Variants of a minibinder against a Streptomyces ANTAR domain-containing protein

The target was an ANTAR domain-containing protein from Streptomyces, possibly one domain of it.

Target sequence: MTVPEAAPSGPLWRDRRTQQRMEQYARAAAQQTWSVQKQQRAVEMRLRALSMRVFTQAARAAQPPAAVPPAPDRHGTPTERAVRAAVVTEQAKGVLAARFACTPEQALFLLHEHSRRTSLPIAVLAHQVVRHRGLAA

Starting binder: MKLSKEDLKEVEELMSELEPLIKEIERQLAEYPNSGTYKKAAKQLIKAIEIYTILANMYKASQ

Folding the sequences together gives this model.
Amino acid sequence: MTVPEAAPSGPLWRDRRTQQRMEQYARAAAQQTWSVQKQQRAVEMRLRALSMRVFTQAARAAQPPAAVPPAPDRHGTPTERAVRAAVVTEQAKGVLAARFACTPEQALFLLHEHSRRTSLPIAVLAHQVVRHRGLAA
Amino acid sequence: MKLSKEDLKEVEELMSELEPLIKEIERQLAEYPNSGTYKKAAKQLIKAIEIYTILANMYKASQ
Repeated sequence: MTVPEAAPSGPLWRDRRTQQRMEQYARAAAQQTWSVQKQQRAVEMRLRALSMRVFTQAARAAQPPAAVPPAPDRHGTPTERAVRAAVVTEQAKGVLAARFACTPEQALFLLHEHSRRTSLPIAVLAHQVVRHRGLAA
Repeated sequence: MKLSKEDLKEVEELMSELEPLIKEIERQLAEYPNSGTYKKAAKQLIKAIEIYTILANMYKASQ
């Protein structure tokens, strides 16, 4: 019993049957990759939501705004103080982004939200975030 | 940082969901070498490992 006519030999992509098989394989490969990419992205979104939820809950649990406002940094000129505040805020953004798998922009949003809720300046909160990195259980 | 029981359970679920995805990406890397699919799968693998590491660290911090 002979096998039915095999795929034509010879020409590269001009054989319609060979081209259809290659397109079918490429489509299947793309679908497999796309399916995994979608599932991974869903995991990423759930992690980000979890991280923001955990941070928000921790911020609220720490909440009594202690009666005394934090002492402002009075060392140096106004420009020097502004530079130090910006530096520590960038450090806090990095800590939050690494800890909660969020972007620095999301980390800054969390700092602003916490600042509004506690009435603490962002620089003070940034100092707390940087210090707790070394002390967090 | 202390996670709630619900959050800790979600960390465990995300890790368990991510493990088979990592294995599948590894299989795709072996199947499609030197192609556009390979480059995409490599980027996916790197990101998946980063996500898994973050989840594992959150889990450890909860212990």

All structures were computed, and every statement about binding rests on a predicted score for the interface rather than on a measurement.

Trial 1 made L14M in the binder's first helix, where Leu14 rested against target Val43 and Arg46. The variant ranked about level with the start, which remained the running best. Met14 kept both contacts and also reached target Leu47, so a flexible hydrophobic side chain of similar size seemed to serve equally well.

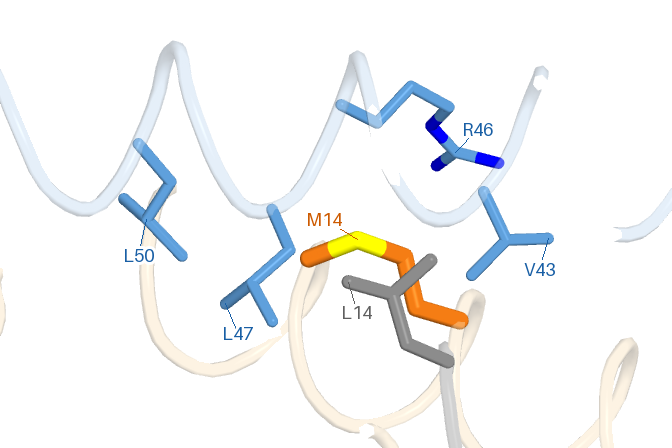
L14M, with the old side chain in gray, the new one in orange, and target Val43, Arg46, Leu47 and Leu50 in blue. Dashes in these pictures mark polar contacts in a single prediction; the text goes by what most predictions agree on, which may be fewer bonds.

Trial 2 was D7N/Q44I. Asp7, in the first helix, lay against target Leu50 and formed a salt bridge with Arg53. Gln44, in the second, touched target Gln37 and had a backbone hydrogen bond with Gln40. The pair ranked lower, and the binder could not be placed reliably. Removing the charge opposite Arg53 was a plausible cost, but the two changes were not separated.

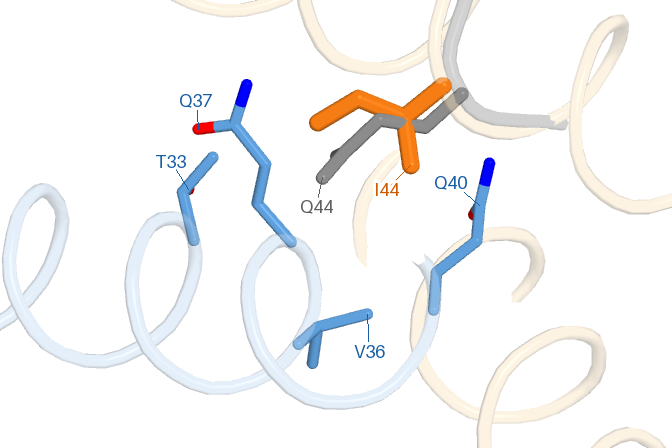
Q44I, overlaid on the earlier pose, beside target Thr33, Val36, Gln37 and Gln40.

Trial 3, L55E, replaced a second-helix leucine that met target Leu47. It was inferior by the score. The binder shifted, with Glu55 touching target Leu47 and Leu110 and pairing with Arg117, while the first helix lost contacts with target Thr33, Val36 and Gln40 and gained others. A carboxylate probably suited the nonpolar surface of Leu47 poorly.

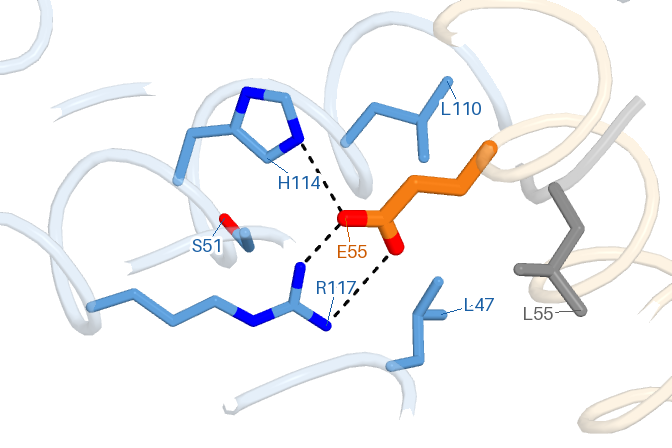
L55E in the variant's pose, with target Leu47, Ser51, Leu110, His114 and Arg117.

Trial 4, L55A/A61L, shortened the same leucine opposite target Leu47 and enlarged binder Ala61, which had no consistent partner. The result was a predicted loss, with no dependable binding position. Alanine presumably covered too little of Leu47, in keeping with a need for hydrophobic bulk there, although Leu61 may have contributed.

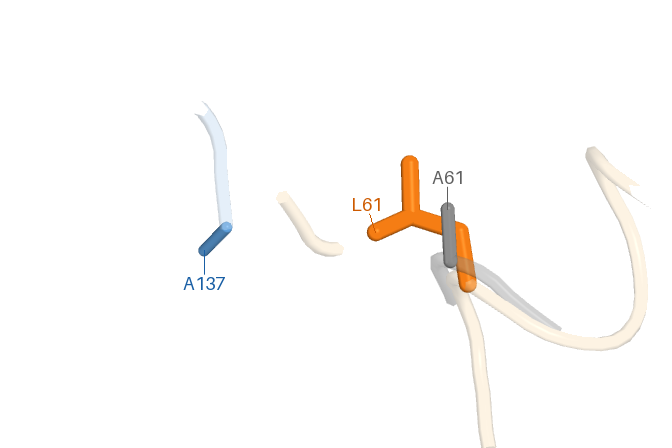
A61L, overlaid on the earlier pose, near target Ala137.

Trial 5 combined Q28S/Q44Y. Binder Gln28, late in the first helix, hydrogen-bonded to target Thr33 and the backbone of Gln32, while binder Gln44 met target Gln37 and Gln40. This variant ranked far lower, and its placement was uncertain. Serine may have been too short or tyrosine too bulky, but there were no reliable contacts to decide the matter.

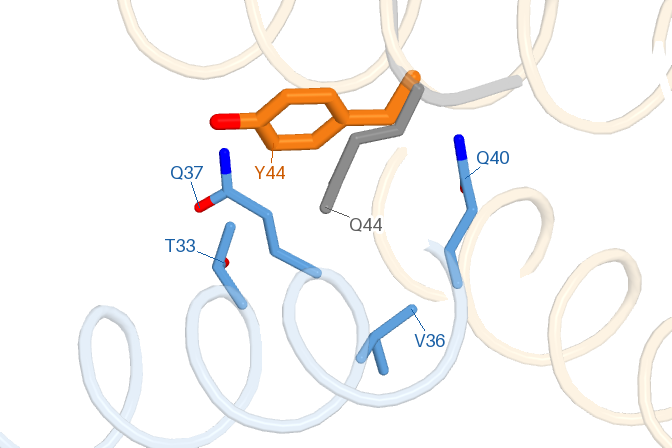
Q44Y, overlaid on the earlier pose, with target Thr33, Val36, Gln37 and Gln40.

Trial 6 made Q28I alone, replacing the glutamine that bonded to target Gln32 and Thr33. The variant was expected to be a stronger binder and became the running best. Ile28 lay against Gln32 without either hydrogen bond. In the binder's loop, Tyr32 gained contacts with target Ala28 and Gln32, and Thr37 with target Ala30. The compact nonpolar side chain probably let this end of the binder settle against an alanine-rich stretch of the target helix.

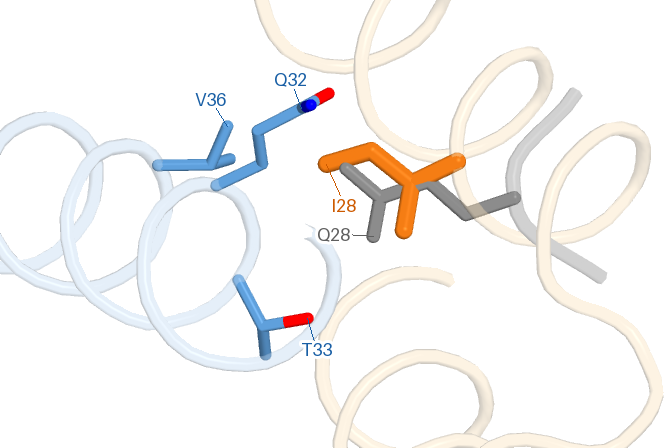
Q28I beside target Gln32, Thr33 and Val36.

Trial 7 added E17I/Q44I. Glu17, in the binder's first helix, formed a salt bridge with target Arg46, and Gln44 sat by target Gln37 and Gln40. The pair was superior by the score, and both changes joined Q28I in the running best. Ile17 only grazed target Val43 and Arg46, whereas Ile44 fitted against Val36, Gln37 and Gln40. Binder Leu21 and Ile28 also reached target Val36, and binder Leu18 met Val43, though Glu10 lost its bridge to target Arg53. A hydrophobic cluster around Val36 was a likely benefit, but this trial alone could not divide the credit.

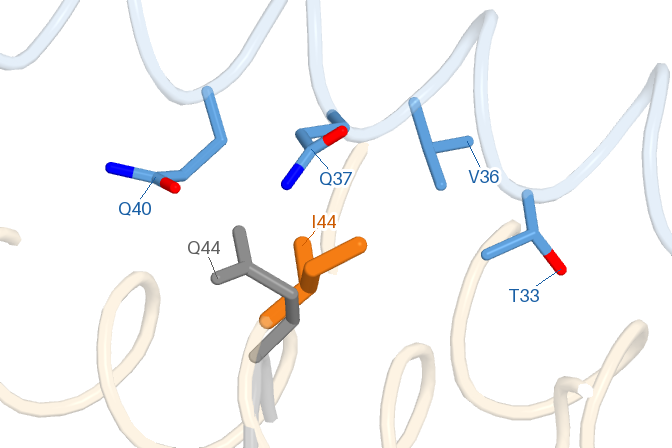
Q44I among target Thr33, Val36, Gln37 and Gln40.

Trial 8, I44Q, restored glutamine where isoleucine touched target Val36, Gln37 and Gln40. It ranked lower than the running best. Gln44 made backbone hydrogen bonds with target Thr33 and Gln40, but neither it nor binder Ile28 touched Val36. This isolated the value of Ile44, suggesting that covering the valine mattered more than those bonds. It also cast suspicion on D7N in trial 2, although the background differed.

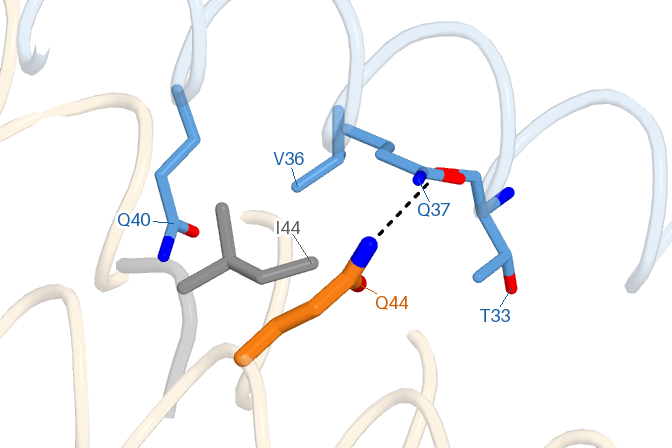
I44Q among target Thr33, Val36, Gln37 and Gln40.

Trial 9 was L14W/N34V. Binder Leu14 contacted target Val43 and Arg46, and Asn34 in the loop had a backbone hydrogen bond with target Tyr25. The predicted loss was large. Trp14 extended to target Leu47 and Leu50, but binder Glu10 and Glu13 lost their salt bridges to Arg46, and Val34 had no lasting contact. The large ring may have disturbed the charge pairing, with the loop change a possible further cost.

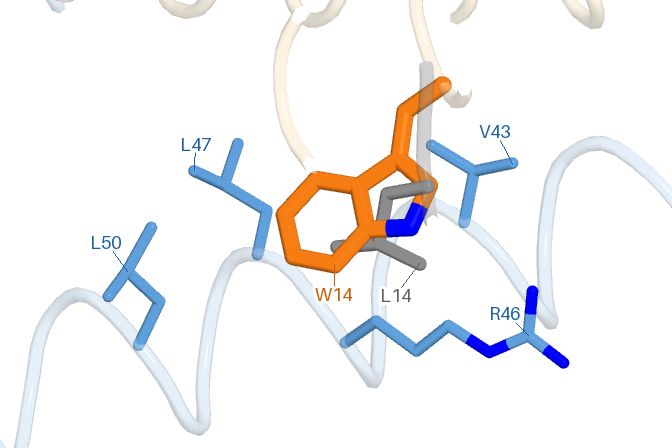
L14W with target Val43, Arg46, Leu47 and Leu50.

Trial 10, E10D/L14Y, shortened the glutamate paired with target Arg46 and replaced the leucine against Val43 and Arg46. A weaker binder was expected. Asp10 paired with target Arg53 instead, Tyr14 lay on Arg46 and Leu50, and binder Ile44 lost target Val36. Either the shorter acid or the larger ring could have altered how the helices met.

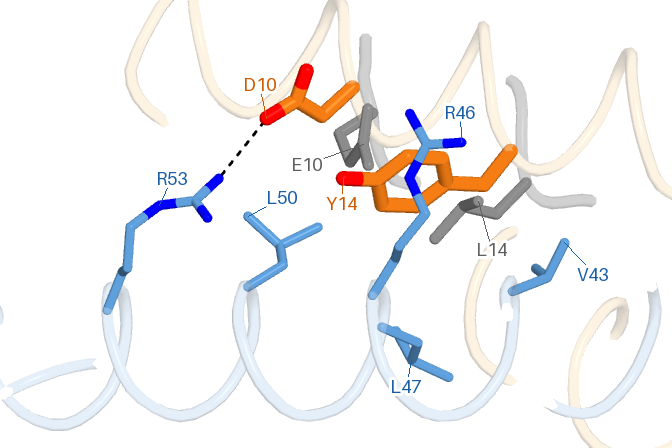
E10D/L14Y with target Val43, Arg46, Leu47, Leu50 and Arg53.

Trial 11 made P33W in the binder's loop, where proline only brushed target Tyr25. The ranking was essentially unchanged, and the change was not kept. Trp33 made a backbone hydrogen bond with Tyr25, but its ring apparently found no useful surface to cover.

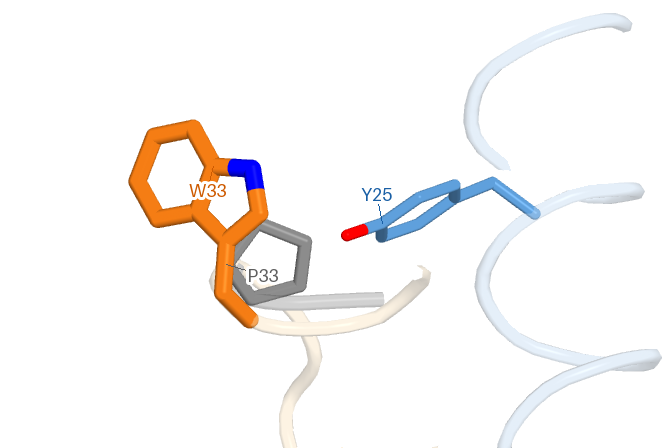
P33W beside target Tyr25.

Trial 12 tested K40R in the second helix, where Lys40 leaned on target Thr33 and hydrogen-bonded to Gln37. By the score, arginine was inferior. It retained Thr33 but lacked the bond to Gln37, and binder Leu21, Ile28 and Tyr32 each lost some contact. Since the charge was conserved, the reach and smaller tip of lysine probably mattered.

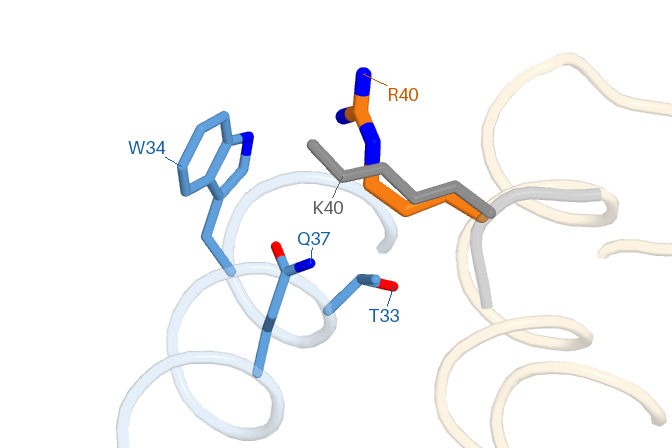
K40R in the variant's pose, with target Thr33, Trp34 and Gln37.

Trial 13, L14Y/K40A, replaced the leucine at target Val43 and Arg46 and the lysine at target Thr33 and Gln37. The variant was expected to be a much weaker binder. Tyr14 added target Leu50, binder Glu10 switched from Arg46 to Arg53, and Ala40 no longer held on to the target. Losing the lysine's contacts may have compounded crowding at position 14, though neither effect was isolated.

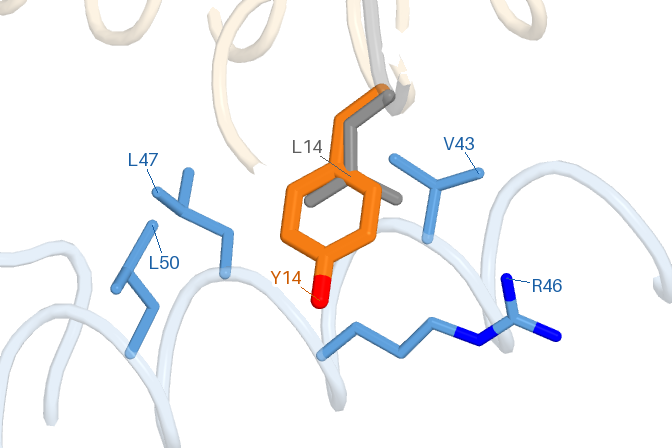
L14Y with target Val43, Arg46, Leu47 and Leu50.

Trial 14 made L18Y/E31V in the first helix. Leu18 touched target Val43, and Glu31 had only glancing contact with target Tyr25. The pair ranked far below the running best. Tyr18 kept Val43 and hydrogen-bonded to target Gln40, and Val31 rested on Tyr25. However, binder Ile28 left target Val36, and the loop lost hydrogen bonds to target Tyr25 and Thr33. The local additions seemed to come at the expense of the wider fit.

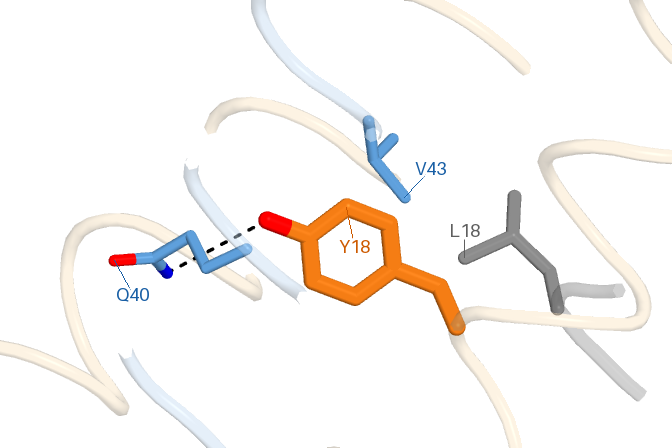
L18Y beside target Gln40 and Val43.

Trial 15 was R27Y/Y32H. Binder Arg27 had no regular target contact, while Tyr32 lay across target Tyr25, Ala28, Ala29 and Gln32 and hydrogen-bonded to the last. This gave a predicted loss. Tyr27 also found no partner, and His32 kept only Tyr25 and Ala29. The smaller, more polar ring probably covered this patch less well, though R27Y could not be excluded.

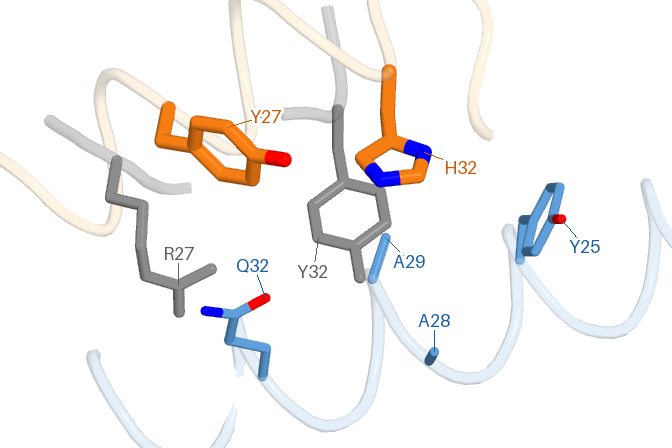
R27Y/Y32H with target Tyr25, Ala28, Ala29 and Gln32.

Trial 16, P33L/I44N, changed the proline skimming target Tyr25 and the isoleucine against target Val36, Gln37 and Gln40. It was far inferior by the score. Leu33 made no stable contact. Asn44 kept Gln37 and had a backbone hydrogen bond with Gln40, but both it and binder Ile28 were off Val36. The resemblance to I44Q suggested that a polar residue at position 44 explained at least part of the loss.

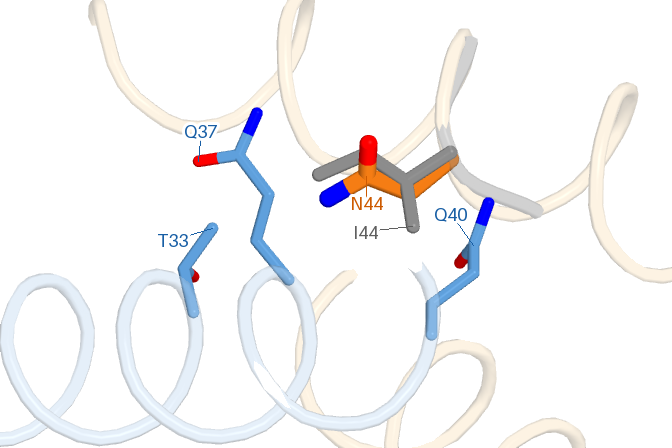
I44N in the variant's pose, with target Thr33, Gln37 and Gln40.

Trial 17, Y32F, removed the hydroxyl from the binder tyrosine that covered target Tyr25, Ala28 and Ala29 and bonded to Gln32. The variant ranked lower. Phe32 touched the same residues without that hydrogen bond, and binder Leu21, Ile28 and Asn34 lost contacts while Leu14 and Ile17 gained some. The hydroxyl likely helped position the loop.

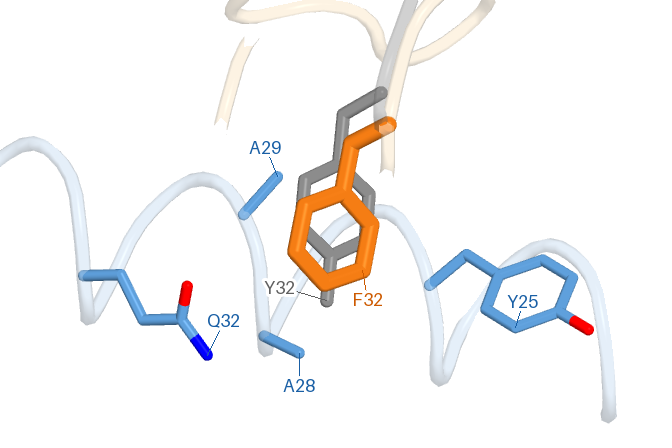
Y32F with target Tyr25, Ala28, Ala29 and Gln32.

Trial 18 made E31F at the end of the first helix, where glutamate scarcely reached target Tyr25. The prediction was for a weaker binder. Phe31 had no persistent partner, and despite some gains elsewhere, binder Leu21, Ile28 and Tyr32 lost target Gln40, Val36 and Ala28, respectively. Contacts at position 31 did not explain that rearrangement.

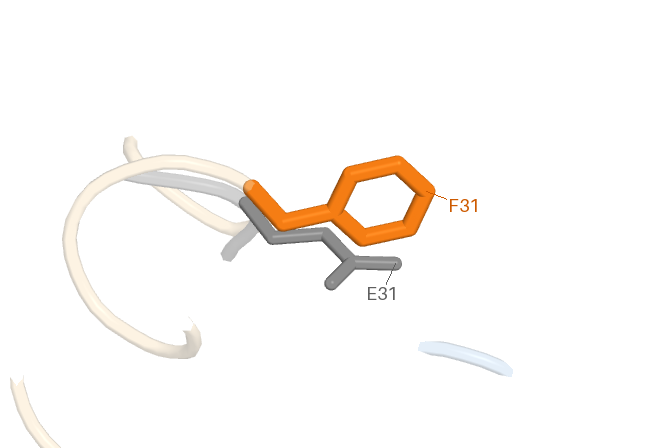
E31F, with no target residue near enough to be drawn.

The best design overall was that of trial 7, carrying E17I/Q28I/Q44I. It ranked far higher than the start, and its interface was predicted with confidence.

Final binder: MKLSKEDLKEVEELMSILEPLIKEIERILAEYPNSGTYKKAAKILIKAIEIYTILANMYKASQ

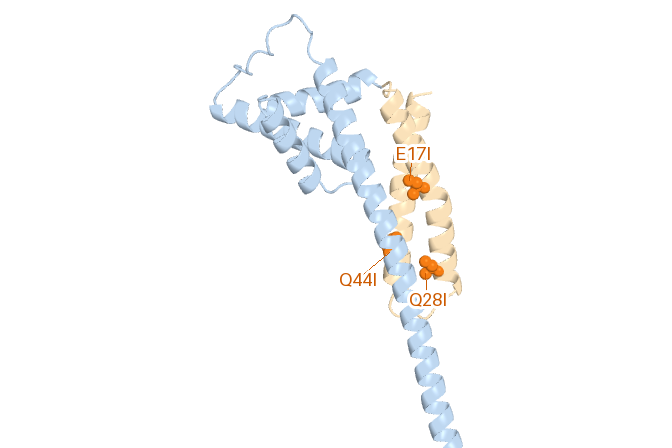
The final complex, with the target in pale blue, the binder in pale orange and the side chains that differ from the start as orange spheres.

The predictions favored compact hydrophobic side chains around target Val36. Isoleucine at binder positions 28 and 44 was superior by the score to glutamine in single changes, and joined Leu21 and Ile25 on that valine. Ile17 was carried along without a separate test of its value. Farther along, binder Leu14 and Leu18 covered target Val43, while binder Ile51, Ile54 and Leu55 covered target Leu47. Methionine was tolerated at position 14.

The favored polar contacts were specific: binder Tyr32 bonding to target Gln32, and binder Lys40 to target Gln37, with even close substitutes ranking lower. Acids at binder positions 7, 10 and 13 paired with target Arg53 and Arg46, though none was changed alone. The predictions argued against polar amides at binder position 44, glutamate at 55 and phenylalanine at 31. Less certainly, because they came with other changes, they also disfavored aromatic rings at 14 or 18 and alanine at 40 or 55.